Mutational analysis of a nanobody against a toxin from Actinomycetota

The target is the toxin component of a toxin-antitoxin system from Actinomycetota, or possibly one domain of it.

Target sequence: MKIHESARKHGVADEDIVHAIDHALVIDDIGEEPDRWLVLGPDRAANMLEVVVLTTVEGTQLAIHAMRMRPAYEQLLRS

Starting nanobody, numbered sequentially along the chain: QVQLVESGGALVQPGGSLRLSCAASGFTSSTISMRWYRQAPGKEREWVATINIGSGYTAYEDSVKGRFTISRDDARNTVYLQMNSLKPEDTAVYYCAKVDRERGGFYKDYSWGQGTQVTVSS

In silico complex, binder last:
């Protein structure tokens, strides 16, 4: 997993982004061209993060957004 | 082998309504979403709507927001597209797609149906 600078804009550490991806509770399909994924998972302190992962046509997986999970996404965890 | 069967396409007047169905042979633990696409003559296939199987989250292409609703019936392994306020520009072959997460990463595998024709014409 590579971390794009855009994923760091909200001050989430790279290690917390990776932790949330590795321990994801939700992985949703949110788009194509390129393939985009919404990941909801905990940071190392168990705070829920929202992360967007992009898969390029070359197959590179890149985190492009990360922040504390917004309340609107909480309902996705209860499904 | 996965099979997707679309149905419900018809000729309708502008402003009319139509419900498309997509019957799937079954969802697996790898299935993340179902989608509707459409292709008008001479145009590229375009995404219309997505429903995520685990979360239930839905998303729509801007031109159909507020008019189209994607839904699913887990008991029947069926996904629907309710289309209201139909316009001539909605005329297309509509395709159902099943999106699976490829093991070991963030990769999508697509399975496609054969399509159902929707024609909106006065």
């Amino acid at each position: 997993m590579k971390i794009h600078e855009s994923a760091r804009k909200h001050g989430v550490a790279d290690e917390d982004i990776v932790h949330a991806i590795d321990h994801a509770l939700v992985i949703d399909d949110i788009g194509e061209e390129p393939d985009r994924w919404l990941v909801l998972g905990p940071d190392r302190a168990a705070n829920m993060l929202e992360v967007v992962v992009l898969t390029t046509v070359e197959g590179t997986q890149l985190a492009i957004h990360a922040m504390r999970m917004r309340p609107a996404y909480e309902q996705l965890l209860r499904s | 082998q996965v099979q997707l069967v679309e149905s419900g396409g018809a000729l309708v007047q502008p402003g009319g309504s139509l419900r498309l169905s997509c019957a799937a042979s079954g969802f697996t633990s790898s299935t993340i979403s179902m989608r509707w696409y459409r292709q008008a003559p001479g145009k590229e296939r375009e995404w219309v709507a997505t429903i995520n199987i685990g979360s239930g989250y839905t998303a729509y292409e801007d031109s159909v927001k507020g008019r189209f609703t994607i839904s699913r019936d887990d008991a029947r392994n069926t996904v629907y597209l309710q289309m209201n306020s139909l316009k001539p520009e909605d005329t297309a072959v509509y395709y159902c797609a099943k999106v699976d997460r490829e093991r070991g990463g963030f990769y999508k595998d697509y399975s496609w149906g054969q399509g159902t024709q929707v024609t909106v014409s006065s």

All structures and binding outcomes described here are computational estimates, and none has been measured.

(1) Judged against the starting design, which is the first template, the S55R/R101F/F106L variant's predicted hold on the target is looser. In the template, binder Ser55 hydrogen-bonds to target Asp28, while binder Arg101 and Phe106 lie against target Ile27 and Trp37, part of a broad hydrophobic patch. The variant cannot be placed reliably, so its contacts offer no explanation.

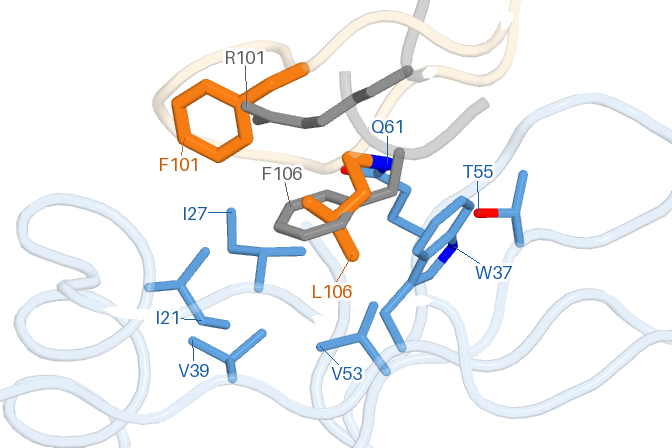
F106L and R101F near target Ile21, Ile27 and Trp37, with old side chains gray, new ones orange and target residues blue. Throughout, dashed lines are the polar contacts of just the one model drawn; a bond that most other predictions lack is treated as absent in the text.

(2) With I32A, S55R and Y57R on the binder, predicted binding goes down relative to the template. Binder Ile32, in CDR1, rests on target Asp29 and Trp37, and binder Tyr57, in CDR2, on target Leu76. Alanine may leave a gap where isoleucine fits, but no dependable complex emerges to show it.

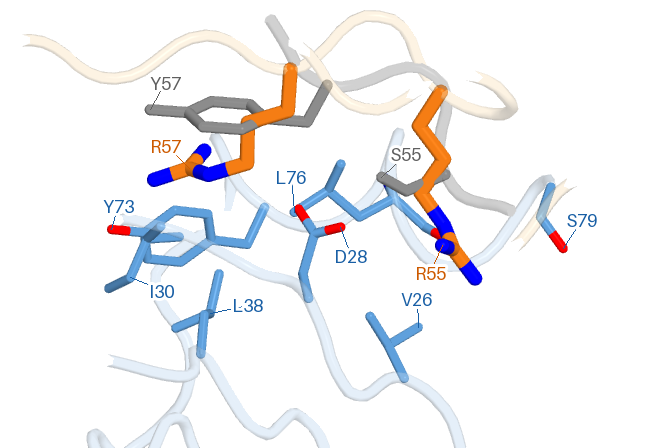
S55R and Y57R near target Asp28, Ile30 and Leu76.

(3) The mutations examined next are S55R, Y57R, R101F and F106L: predicted binding improves, and this variant becomes the template. As the binder shifts, its Arg55 forms a salt bridge with target Asp28, and its Arg57 exchanges tyrosine's contact with target Leu76 for salt bridges to Asp29 and Glu32. In CDR3, Phe101 meets target Ile27, and Leu106 retains much of the hydrophobic patch. Only Y57R separates this variant from trial 1, so it makes the difference in this background, probably by complementing the acidic surface. Trial 2 shows that it does not guarantee a gain.

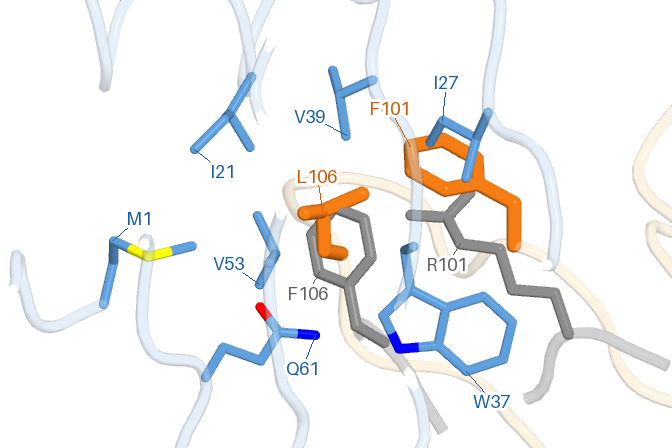
F106L and R101F near target Ile21, Ile27, Val39 and Val53.

(4) The S30K/G54I/G105S variant is predicted to bind the target better, and is carried forward as the template. None of the replaced residues has a steady target contact. Binder Lys30 now hydrogen-bonds to target Ser79, Ile54 leans on target Asp28, and Ser105 grazes target Ile27. Binder Phe101 also spreads onto target Ala24, Leu25 and Val26. A broader interface plausibly explains the gain, although no single mutation can be credited.

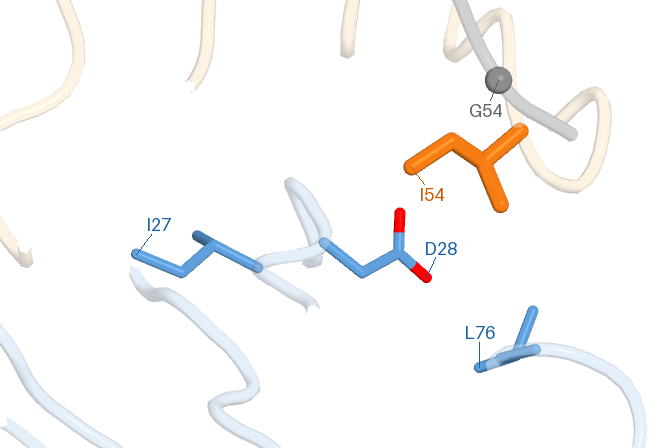
G54I near target Ile27, Asp28 and Leu76.

(5) Adding K30N, S33H, R57N and G104R to the binder is expected to make binding much weaker. No reliable pose is found. Neutral asparagine cannot reproduce the salt bridges of binder Arg57, and histidine may be too large where binder Ser33 hydrogen-bonds to target Asp29.

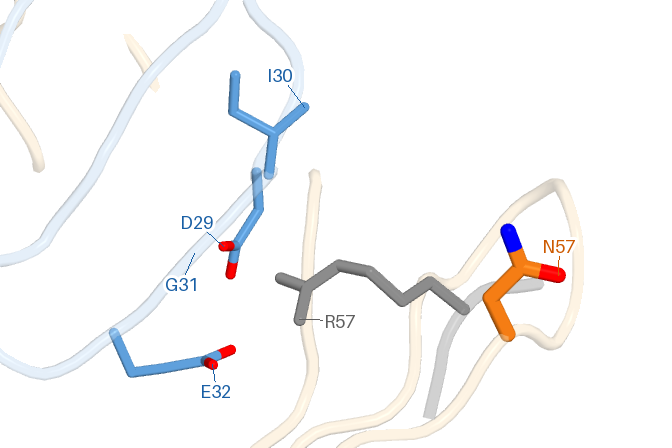
R57N, overlaid on the template's pose, near target Asp29 and Glu32.

(6) Compared with the template, the I32L/G104V/Y110F variant has a far looser modelled grip. It docks differently: binder Leu32 contacts target Ile27 and Trp37 but leaves Asp28 and Asp29, and binder Val104 only brushes target Met1. Binder Phe110, lacking tyrosine's hydroxyl, loses the hydrogen bond to target Asp35 and lies by Gly59. The rearrangement obscures which mutation is responsible.

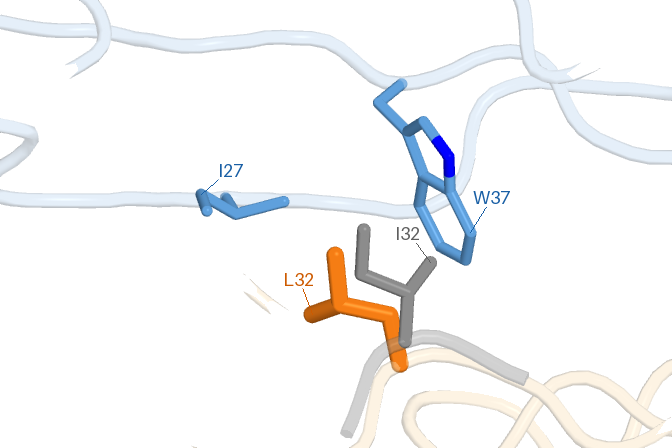
I32L near target Ile27 and Trp37, with the template overlaid on the variant's pose.

(7) N52D, I54G and Y110I on the binder send computed binding far below the template's. Binder Asn52 hydrogen-bonds to target Asp28, whereas aspartate puts a like charge beside it, which is probably repulsive. Binder Gly54 gives up most of the packing on that same residue, and binder Ile110 loses the bond to target Asp35.

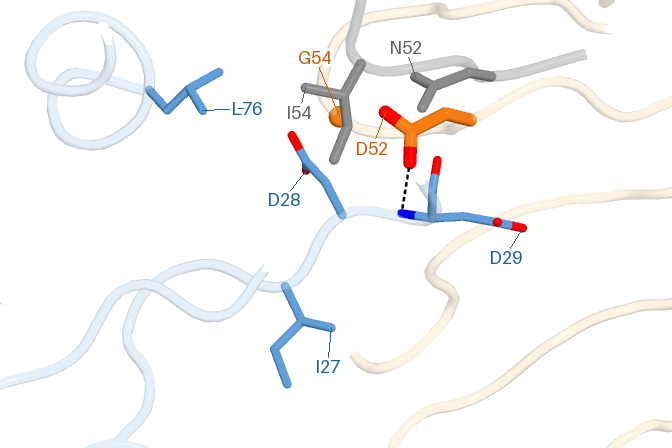
N52D and I54G near target Asp28 and Asp29.

(8) For K30T, R35Q, T50K and R57N, the predicted consequence is that binding worsens greatly. In the template, Arg35 pairs with target Asp29 and Asp35, while Thr50 and Arg57 both engage target Glu32. The variant has no trustworthy pose, and the new lysine apparently cannot make up for what is removed.

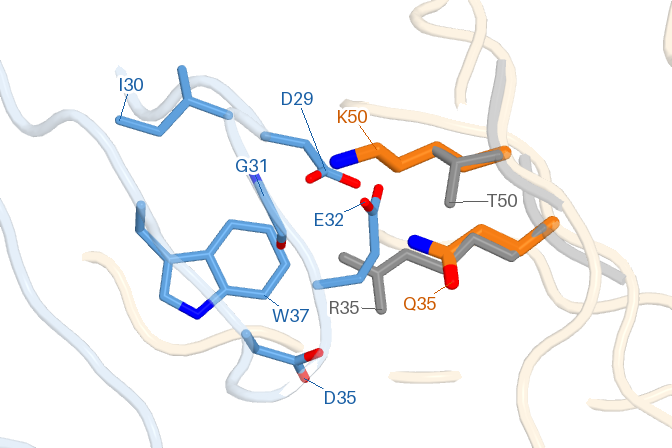
R35Q and T50K, overlaid on the template's pose, near target Asp29, Glu32 and Asp35.

(9) The F101M/G104M/Y107N variant binds the target far worse, according to the prediction. Binder Phe101 covers target Ala24 through Ile27, of which methionine retains only Ile27, and binder Asn107 loses tyrosine's contact with target Gln61. Binder Met104 does reach target Ile27, Trp37 and Val53, so new hydrophobic contact does not ensure a better design.

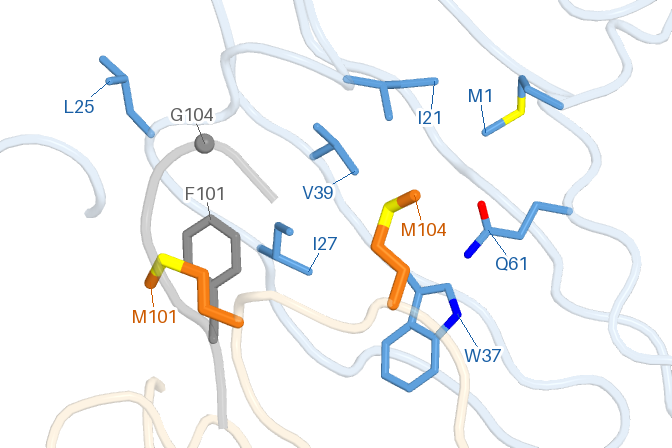
F101M and G104M near target Leu25, Ile27 and Trp37.

(10) Introducing R57I, R103W and L106I is predicted to weaken binding severely. Binder Ile57 loses the salt bridges to target Asp29 and Glu32, Trp103 loses arginine's contact with target Leu25, and Ile106 leaves target Ile21 to skim Ile27 and Gln61. The polar and hydrophobic parts of the interface both appear to suffer.

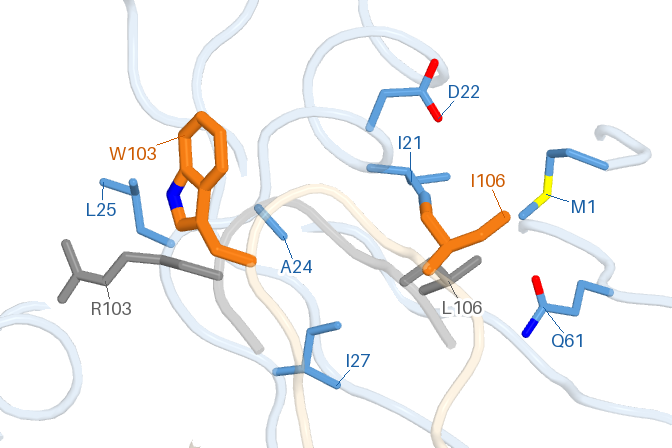
L106I and R103W near target Ile21, Leu25 and Ile27.

(11) Set against the template, the S33N/R57I/R103A variant's computed hold is much looser. Binder Ser33 and Arg57 both bond to target Asp29 in the template, so replacing them together may undo that anchor. The variant's placement is too uncertain to confirm this.

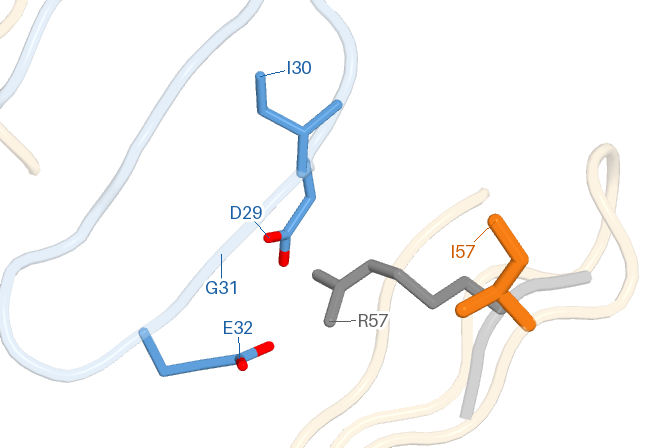
R57I, overlaid on the template's pose, near target Asp29, Ile30 and Glu32.

(12) With N52K, F101M, R103A and L106I on the binder, predicted binding falls steeply. Lysine at binder position 52 might seem suited to target Asp28, but it could be too long for a site where asparagine already reaches. The CDR3 mutations also alter residues resting on target Ile21 and Ala24 through Ile27. No credible complex is available to separate these effects.

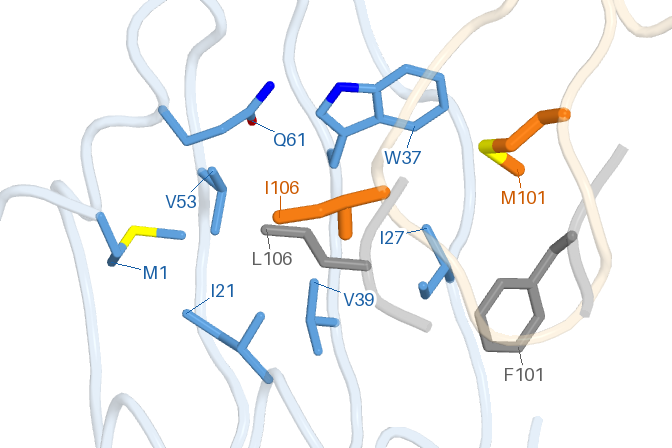
L106I and F101M near target Ile21, Ile27 and Trp37.

(13) This trial concerns R55S, R57Y and F101R: modelled binding worsens sharply, and no well-defined pose remains. All three restore starting residues, removing the side chains that form CDR2's salt bridges to target Asp28, Asp29 and Glu32, along with the ring over target Ile27. The mutations from trial 4 seem unable to sustain the interface without them.

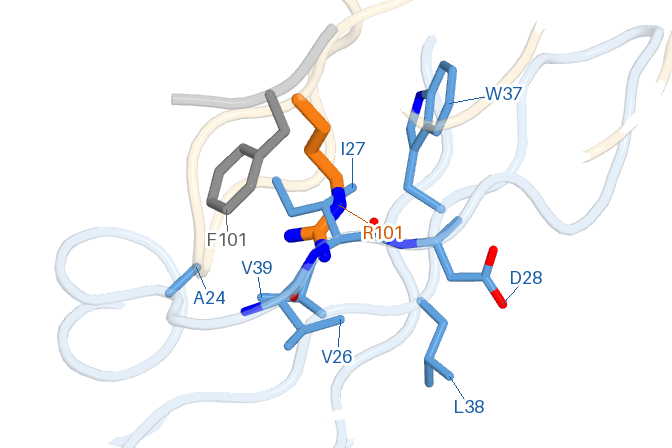
F101R, overlaid on the template's pose, near target Ala24, Val26 and Ile27.

(14) The R55Y/R57N/L106S variant is expected to bind far worse than the template. Both CDR2 arginines become neutral, and a small polar serine replaces the leucine lying against target Ile21. Lost charge pairing and hydrophobic burial are likely causes, although the variant's geometry is unresolved.

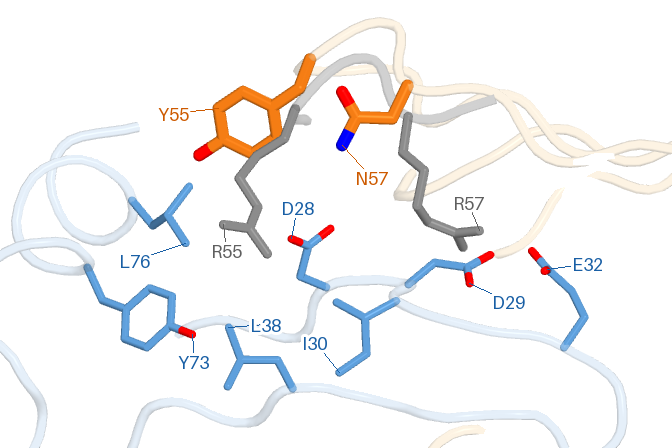
R55Y and R57N, overlaid on the template's pose, near target Asp28, Asp29 and Glu32.

(15) Adding N52S, V99I and K108T is predicted to make binding tighter, and this variant becomes the template. Binder Ser52 keeps the hydrogen bond to target Asp28, though not the one to the Asp29 backbone. Binder Ile99 and Thr108 sit against target Trp37, as their predecessors do, and the backbone of binder Leu106 gains a hydrogen bond to target Gln61. A closer fit around the tryptophan is possible, but these modest contact changes do not clearly explain the gain.

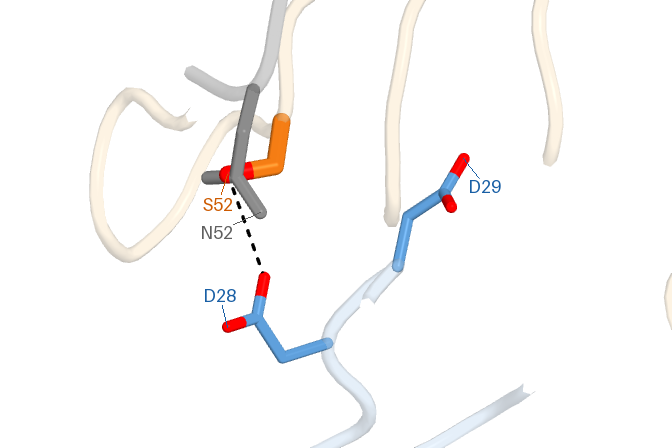
N52S near target Asp28 and Asp29.

(16) Relative to the new template, the S52Y/Y107R/T108R variant's predicted hold is far looser. Large side chains replace binder Ser52, beside target Asp28, and binder Thr108, against target Trp37, whereas binder Tyr107 has little contact to lose. Crowding is a reasonable inference, but the variant cannot be positioned with confidence.

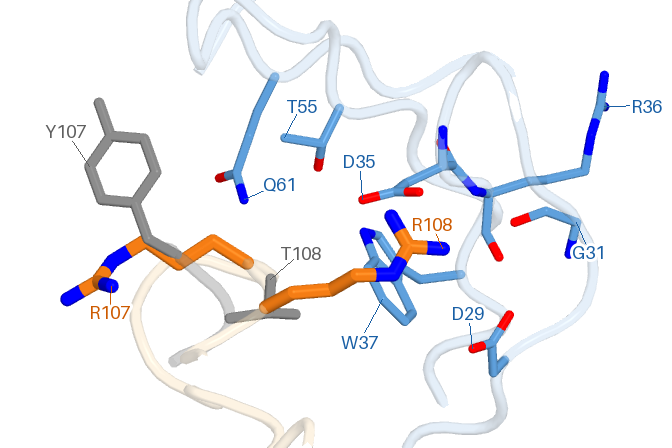
T108R and Y107R, overlaid on the template's pose, near target Asp35, Trp37 and Gln61.

(17) S33H, R35N, I99F and R103D on the binder bring computed binding down sharply, leaving no reliable pose. Asparagine forfeits the salt bridges from binder Arg35 to target Asp29 and Asp35, and the two new rings may crowd target Asp29 and Trp37. Binder Arg103 has no steady contact, although reversing its charge may be unfavorable near an acidic surface.

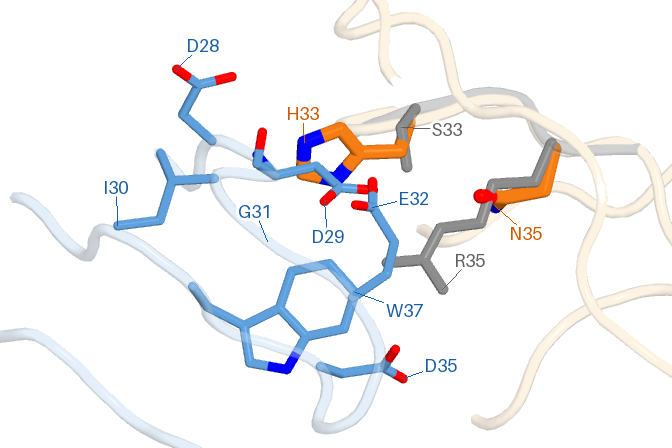
S33H and R35N, overlaid on the template's pose, near target Asp29, Gly31 and Asp35.

(18) In the case of R55E, F101Y and Y107K, predicted binding worsens by a wide margin. Binder Glu55 loses arginine's contacts with target Asp28 and Leu76, plausibly through repulsion by the aspartate. Binder Tyr101 lies on target Ile27 and Trp37, and binder Lys107, like the tyrosine before it, only grazes target Gln61. The binder shifts, gaining contacts through its Ile53 but losing those between its Ile32 and target Ile27, Asp28 and Asp29.

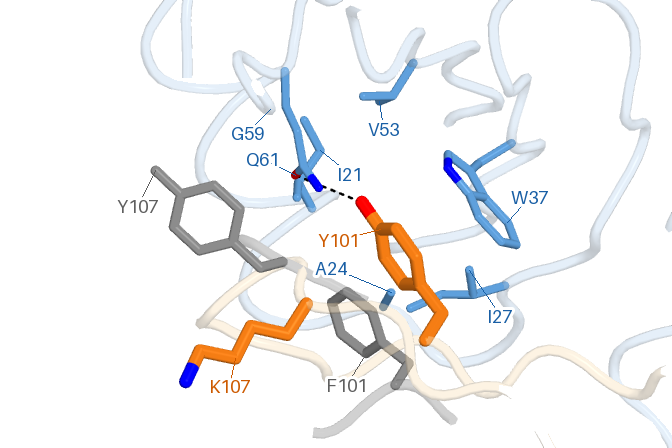
F101Y and Y107K near target Ile27, Trp37 and Gln61.

(19) The I54L/T108V/Y110F variant is predicted to bind about as well as the template, which is retained. Binder Leu54 keeps target Leu76 and adds Asp28, while binder Val108 stays on target Trp37. Binder Phe110 trades the hydrogen bond to target Asp35 for contact with Trp37, and binder Ser52 loses its bond to target Asp28. Added packing may offset these losses, and Y110F alone now seems a less likely explanation for trial 6.

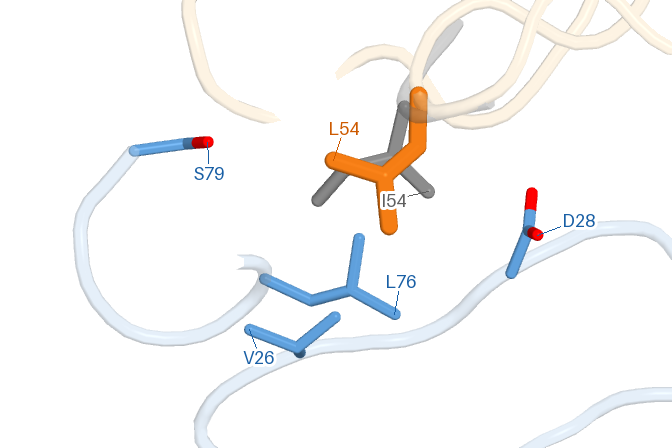
I54L near target Asp28 and Leu76.

The best design overall is that of trial 15, which combines S30K, N52S, G54I, S55R, Y57R, V99I, R101F, G105S, F106L and K108T. Its interface is modelled with confidence, and its predicted binding is far better than that of the starting nanobody.

Final sequence: QVQLVESGGALVQPGGSLRLSCAASGFTSKTISMRWYRQAPGKEREWVATISIIRGRTAYEDSVKGRFTISRDDARNTVYLQMNSLKPEDTAVYYCAKIDFERGSLYTDYSWGQGTQVTVSS

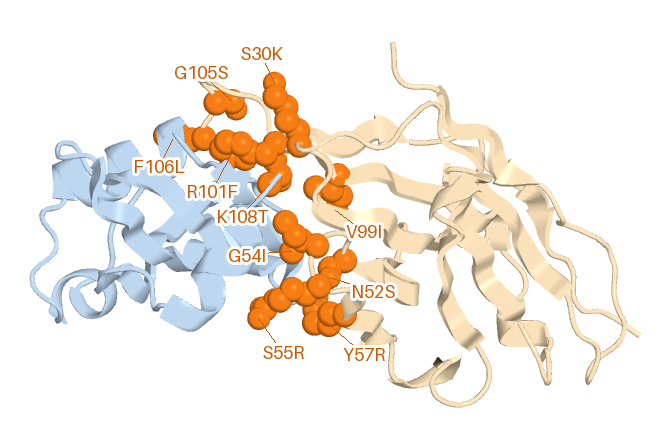
The final complex, with the target pale blue, the binder pale orange and side chains that differ from the start as orange spheres.

The predictions favor a binder that meets the target's acidic Asp28, Asp29, Glu32 and Asp35 with arginines at positions 35, 55 and 57. The evidence is most direct for Arg57, since the others change only alongside further mutations. Small hydrogen-bonding side chains at binder positions 33, 50 and 52 complete this network. The target's hydrophobic Ile21, Ile27, Trp37 and Leu76 are best served by aliphatic residues at binder positions 32, 54, 99 and 106, phenylalanine at 101, and a compact threonine or valine at 108, with either tyrosine or phenylalanine tolerated at 110.

The predictions disfavor combinations that remove those arginines, place an acid at binder position 52 or 55 beside target Asp28, reduce the coverage given by binder Phe101, or put larger side chains in place of binder Ser33 or Gly104. Long or bulky residues at binder position 52 are also best avoided. Positive charge appears to help where the side chain has the room and reach to pair with a target carboxylate.